User: The target is a sigma factor from Bacillales, possibly just one domain: MNIKLGLVARAKAGDSDAFQMLIHQEKANLYKMAFVYTRNEDDALEVFQETVYKALISISTLKDDQYVTTWLTRVLINTSVQHRGSGLSFRGLV

The starting nanobody, numbered sequentially like the target: QVQLQESGGGLVQPGGSLRLSCAASGTSVRMDLMGWYRQAPGKERELVASIIIAGVTIYAESVEGRFTISRDNVKNTLYLQMNSLKPEDTAMYYCRDRLTNSWGQGTQVTVSS

This is the structural model for those sequences.
């Protein structure tokens, strides 16, 4: 068992420091995945920013803390697909 | 509606420092999901740094370790401390409130010897 499960529980309870530490642990994978879908470093960072925001507001809905990495990855993929498929970028919309 | 006003840009030598400020005003000012973007001549605008919430920040790889984003929630002001500046940091720098999709007018940073 690792520190991650403790961070997930604290983050779900609204502890922003725990959430930040959790995101730091996941950053390399999430950014790599965002780049795969966007093919552009700037767009990947925008997708990462939006993913972090969406995760922050919805992590309390994660039912099983051990799946946090899979859950974050799904949030990122969905965000990347919406970004890539829209006629508007995160930089100029919403 | 949020209105943003940047300041602090200028001309600086390589290796120098600048501190940018972005004053936010309006009826629904929140200091979350605010960030700095930059646009160099002939390039698209790119994200430099963002505060998602207190204690949760992200940085572009090119500025990590050199730039620090921060905020003062009493003054509703976002800051960007830029250290070890390089010629490639030359750009117009914009403040953005992503929740309302509001942009400032920009402040020019020029790094040249």
């Amino acid at each position: 068992m690792n520190i991650k499960l403790g961070l997930v529980a604290r983050a779900k309870a609204g502890d922003s420091d725990a959430f930040q530490m959790l995101i730091h642990q996941e950053k390399a994978n999430l950014y790599k995945m965002a780049f795969v879908y966007t093919r552009n470093e700037d767009d990947a960072l925008e997708v990462f920013q939006e993913t972090v925001y969406k995760a922050l507001i919805s992590i309390s809905t994660l039912k099983d803390d051990q799946y946090v990495t899979t859950w974050l990855t799904r949030v990122l993929i969905n965000t990347s697909v919406q970004h890539r498929g829209s006629g508007l970028s995160f930089r100029g919309l919403v | 509606q949020v209105q943003l006003q940047e300041s602090g840009g200028g001309l600086v030598q390589p290796g120098g420092s600048l501190r940018l400020s972005c004053a936010a005003s309006g009826t629904s000012v929140r200091m979350d999901l605010m960030g700095w973007y930059r646009q160099a001549p002939g390039k698209e605008r790119e994200l430099v740094a963002s505060i998602i919430i207190a204690g949760v920040t992200i940085y572009a790889e090119s500025v990590e370790g050199r730039f620090t984003i921060s905020r003062d929630n009493v003054k509703n002001t976002l800051y960007l401390q830029m250290n070890s500046l390089k010629p490639e940091d030359t750009a117009m720098y914009y403040c953005r409130d992503r929740l309302t999709n509001s942009w400032g007018q920009g402040t020019q940073v020029t790094v040249s010897s």

All structures and binding outcomes here are computed, not measured.

Claim: the I53M, I58K, N101S variant binds better than the starting design. Agree or disagree?

Reply: Disagree; it is predicted to bind far worse, with no reliable placement on the target. Originally, binder Ile53 rests against target Ser16 and Leu56, Ile58 lies against target Phe48 and Gln49, and Asn101 has no lasting partner. A charge beside Phe48 may be costly, but the substitutions cannot be separated.

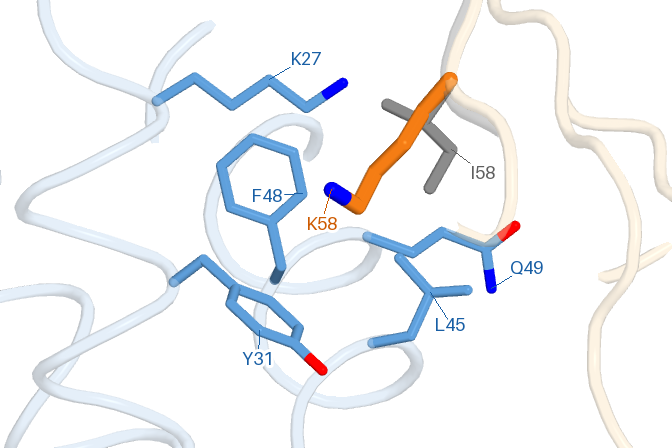
I58K overlaid on the earlier pose near target Leu45, Phe48 and Gln49, with the old side chain gray, the new orange and target residues blue. In every panel, a dashed line is a polar contact in that particular model; the text follows the consensus of the predictions, so the two can differ.

User: Assuming the I53K variant were built, would it beat the starting design?

Reply: Most likely, yes, by prediction, so it becomes the incumbent. In CDR2, Lys53 only grazes target Leu56, giving up isoleucine's closer fit there and at Ser16. The contacts don't explain the gain.

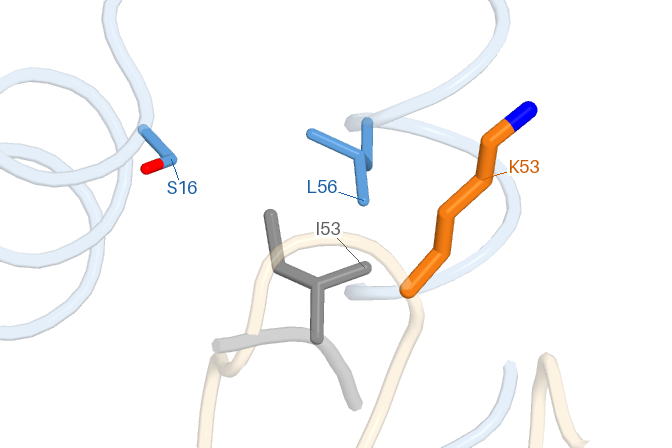
I53K beside target Ser16 and Leu56.

User: Is L99Y a favourable change for binding?

Reply: No, it is predicted to be unfavourable. Leu99 in CDR3 leans on target Tyr53, whereas tyrosine finds no stable contact. Its rigid ring may fit this spot poorly.

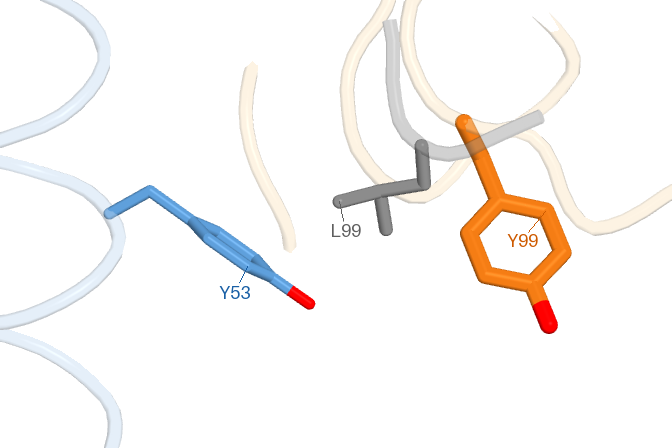
L99Y near target Tyr53.

User: Will S50A let the binder engage the target more strongly?

Reply: No, far less strongly in the prediction, which yields no dependable pose. Ser50 in CDR2 hydrogen-bonds to target Gln49. Alanine lacks the hydroxyl, suggesting that this bond helps anchor the binder.

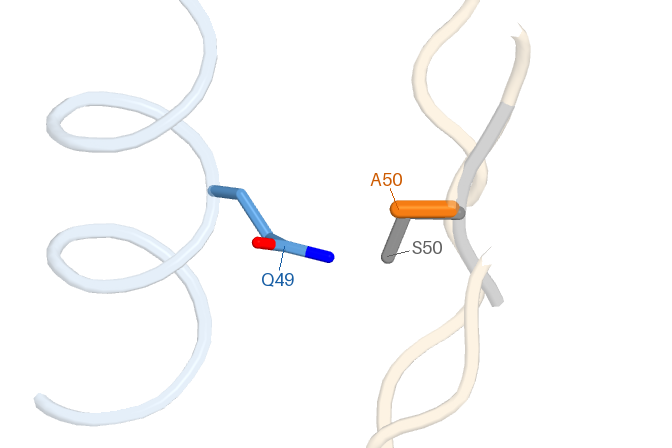
S50A overlaid on the earlier pose at target Gln49.

User: Would L33F strengthen the binder's grip?

Reply: Yes, it is predicted to, and it joins I53K in the incumbent. In CDR1, Phe33 keeps leucine's contacts with target Gln49 and Tyr53 and also reaches Glu50. Binder Tyr37 gains a hydrogen bond to Gln49, although Ser50 sits less snugly there. The broad ring probably covers this stretch of helix better.

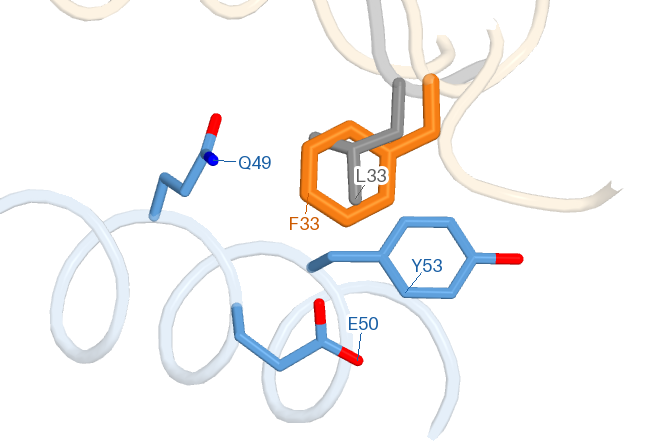
L33F against target Gln49, Glu50 and Tyr53.

User: Does R98L weaken binding?

Reply: Yes, the predicted loss is large. Arg98 in CDR3 forms salt bridges with target Glu46 and Glu50, while leucine merely brushes Gln49 and Phe90. Binder Trp103 also loses target Leu93. This acidic patch appears to need a positive partner.

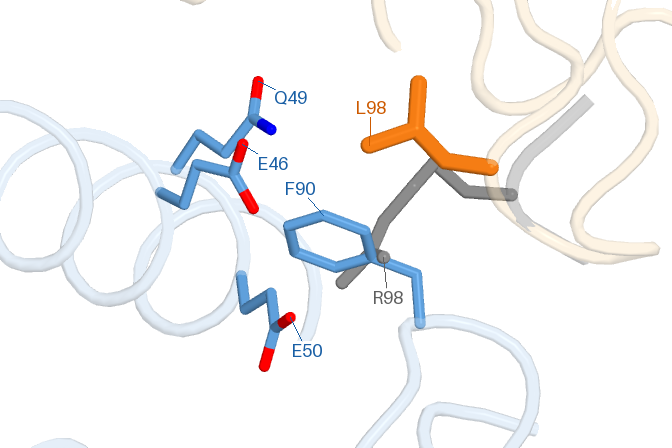
R98L among target Glu46, Gln49, Glu50 and Phe90.

User: Claim: the I52L variant binds better than the incumbent. Agree or disagree?

Reply: Disagree; it is predicted to be about equal and is not kept. In CDR2, leucine retains isoleucine's contacts with target Val52 and Tyr53 and adds target Leu56, which binder Val56 now also meets. Either isomer seems to suit this hydrophobic patch.

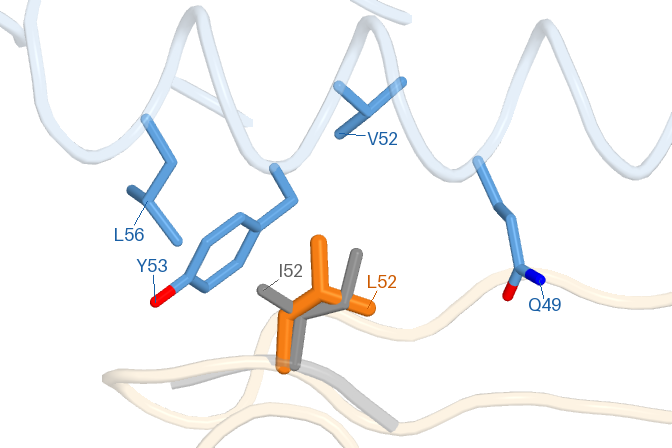
I52L beside target Val52, Tyr53 and Leu56.

User: If built, would the D32R, F33T, I52V variant beat the incumbent?

Reply: Probably not; it is predicted to fall far short, without a credible pose. Binder Asp32 only skims target Tyr53, but Phe33 and Ile52 both press against it. Shrinking both may remove important nonpolar cover, though the charge reversal could also contribute.

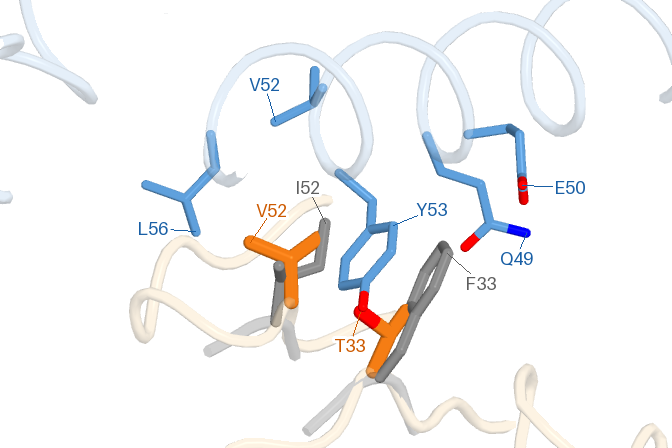
I52V and F33T overlaid on the earlier pose near target Gln49, Val52 and Tyr53.

User: Could you say whether A54D is favourable?

Reply: It is predicted to be neutral, so the incumbent stands. Ala54 in CDR2 lightly touches target Ser16, and Asp54 makes a backbone hydrogen bond to it. Such a bond may simply replace one with water.

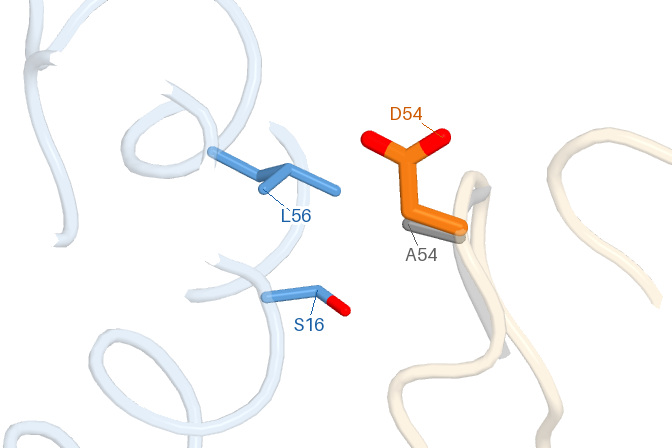
A54D near target Ser16 and Leu56.

User: Will G55T, L99M and N101V together make the binder engage more strongly?

Reply: No, about as strongly by prediction, and none is retained. Binder Gly55 skims target Gln20, whereas Thr55 nestles against Ser16 and hydrogen-bonds to it. Flexible Met99 preserves leucine's contact with target Tyr53, and position 101 stays unengaged. Again, a bond to Ser16 comes with no net gain.

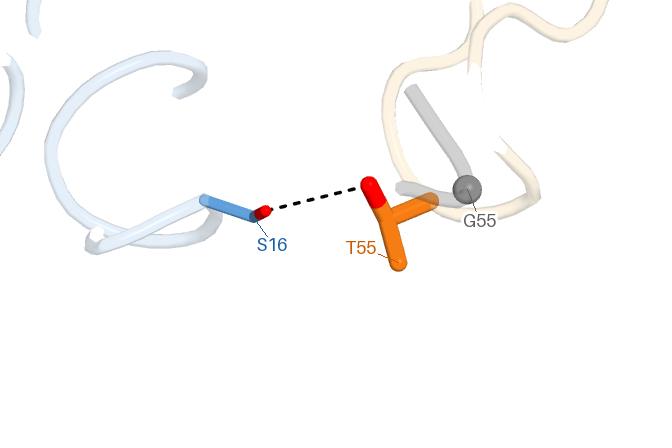
G55T beside target Ser16.

User: Would I52L, A54G and G55N strengthen the grip?

Reply: Yes, predicted binding strengthens, and all three enter the incumbent. Binder Leu52 and Val56 again reach target Leu56, while Trp103 loses target Leu93. Gly54 and Asn55, like their predecessors, only brush target Ser16 and Gln20, respectively. Since I52L alone is neutral, the gain seems to need one or both of its companions. Glycine and asparagine both suit tight turns and might ease the CDR2 loop, but the contacts don't settle this.

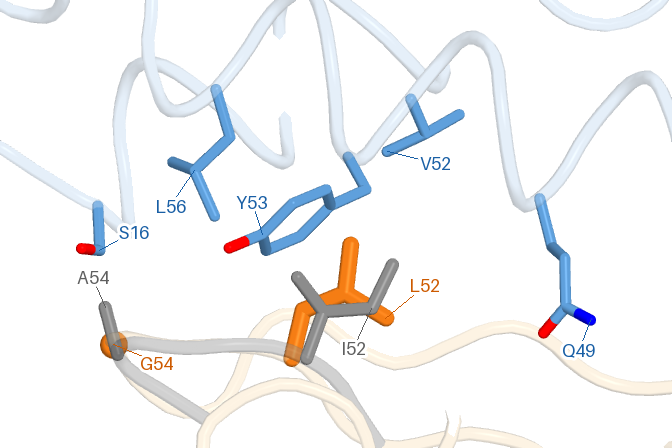
I52L and A54G near target Ser16, Val52, Tyr53 and Leu56.

User: Does combining D32E, F33V and S50T weaken binding?

Reply: Yes, according to the prediction. Binder Glu32 stays marginal, Val33 keeps only target Tyr53 of phenylalanine's partners, and Thr50 loses serine's hydrogen bond to target Gln49. Binder Arg96 also loses its bond to target Phe90's backbone, and binder Glu61 nears the like-charged target Glu41. Any of these losses or the repulsion could contribute.

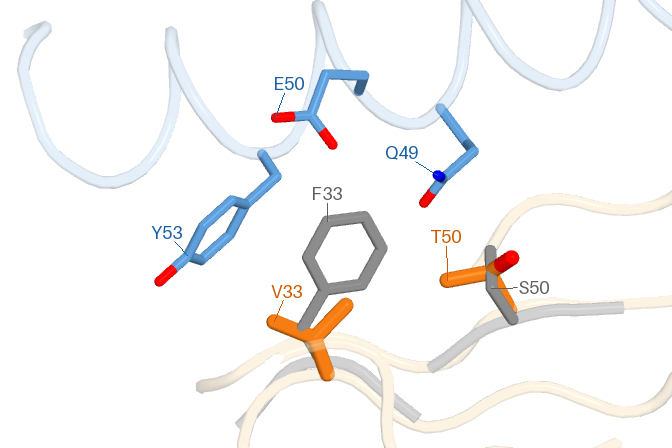
F33V and S50T near target Gln49, Glu50 and Tyr53.

User: Claim: the Y59L variant is a better binder than the incumbent. Agree or disagree?

Reply: Disagree; the two are predicted to be about level, so Tyr59 stays. This CDR2 residue only grazes target Lys27 and Leu45, and leucine still grazes Lys27. The ring seems to contribute little.

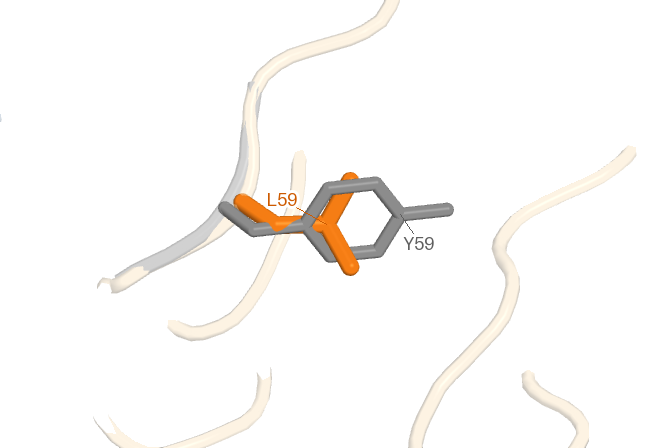
Y59L, with no target residue close enough to draw.

User: Assuming F33N, L52F and I58Y were combined, would they beat the incumbent?

Reply: Probably not; the candidate is predicted to fall short. Binder Asn33 hydrogen-bonds to target Glu50 and keeps Tyr53 but loses Gln49. Phe52 trades target Leu56 for Gln49, and Tyr58 loses target Val52. Binder Tyr37 and Trp103 gain contact with target Phe90, but the hydrogen bonds from Tyr37 and Arg96 to target Gln49 and Phe90 go, as does binder Glu64's salt bridge to target Lys27. The interface seems to shift, with no single substitution clearly responsible.

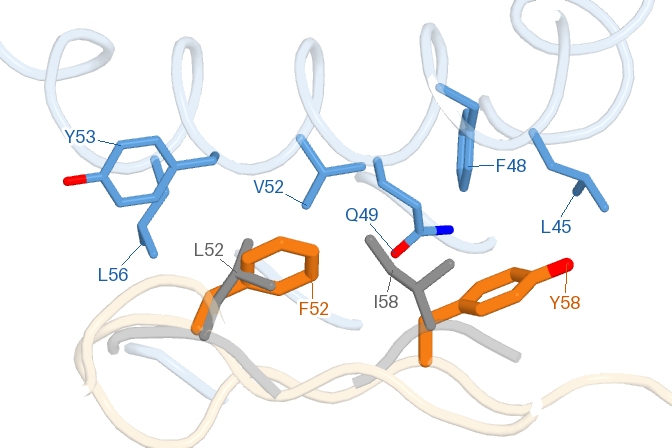
I58Y and L52F near target Phe48, Gln49, Val52 and Tyr53.

User: Is L52W favourable for binding?

Reply: No, it is predicted to be strongly unfavourable, leaving the pose uncertain. Binder Leu52 fits against target Val52, Tyr53 and Leu56, where tryptophan is probably too bulky.

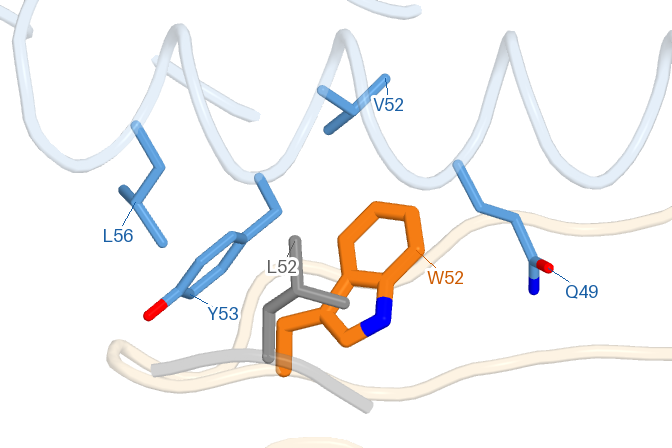
L52W near target Val52, Tyr53 and Leu56.

User: Will S50T, K53W and G54Y let the binder engage more strongly?

Reply: No, far less strongly in the prediction, with no trustworthy placement. In the incumbent, Ser50 bonds to target Gln49, while Lys53 and Gly54 sit lightly near target Ser16. Large rings might crowd that edge, or threonine might disturb the bond; this candidate cannot distinguish them.

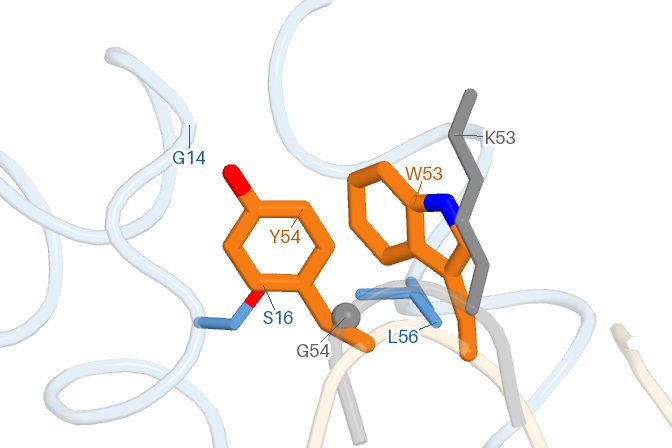
K53W and G54Y overlaid on the earlier pose near target Gly14, Ser16 and Leu56.

User: Would L52Y, V56L and Y59L strengthen the grip?

Reply: No, they are predicted to weaken it greatly. Binder Tyr52 keeps leucine's partners and adds a hydrogen bond to target Gln49's backbone. However, binder position 56 trades target Leu56 for Gln20, and Leu59 makes no lasting contact. Binder Tyr37 loses its bond to Gln49 and Ile58 leaves target Phe48, while new framework contacts form at target Phe90 and Arg91. Y59L alone is neutral, so added bulk at 52 or 56 may be displacing the binder.

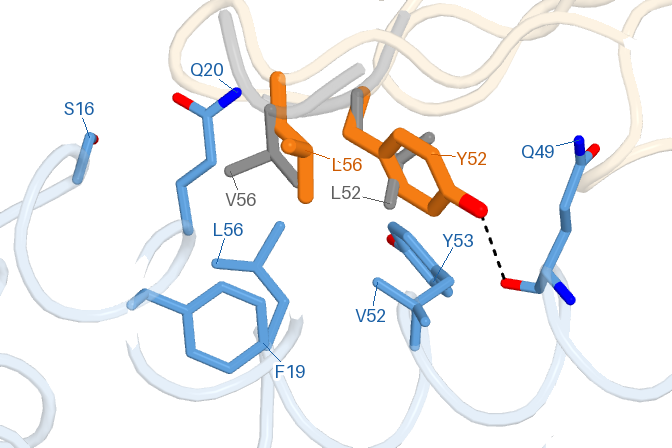
L52Y and V56L near target Phe19, Gln20, Gln49, Tyr53 and Leu56.

User: Which design is best overall, and what does this target want?

Reply: The best carries L33F, I52L, I53K, A54G and G55N. It is predicted to bind far better than the start, with a confidently modelled interface: QVQLQESGGGLVQPGGSLRLSCAASGTSVRMDFMGWYRQAPGKERELVASILKGNVTIYAESVEGRFTISRDNVKNTLYLQMNSLKPEDTAMYYCRDRLTNSWGQGTQVTVSS

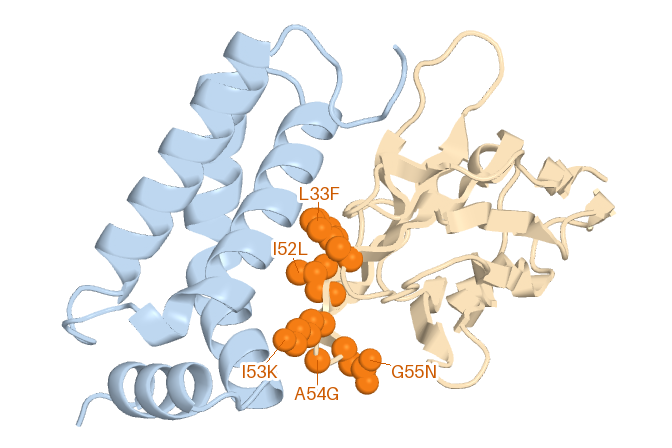
The final complex, with the target pale blue, the binder pale orange and side chains that differ from the start as orange spheres.

The predictions favour nonpolar cover over the target helix spanning Phe48 to Leu56: phenylalanine at binder position 33, leucine or isoleucine at 52, isoleucine at 58, and leucine or perhaps methionine at 99. They also favour Ser50 bonding to target Gln49 and Arg98 pairing with target Glu46 and Glu50. Binder Tyr37, Glu64 and Arg96 add polar contacts but are never varied.

At the CDR2 tip, the predictions prefer Lys53, Gly54 and Asn55, for unclear reasons, while extra bonds to target Ser16 show no benefit. They argue against removing the hydroxyl at binder position 50 or the charge at 98, and against tryptophan at 52 or tyrosine at 99. Other rings at 52 and smaller residues at 33 also look risky, though they appear only in combinations.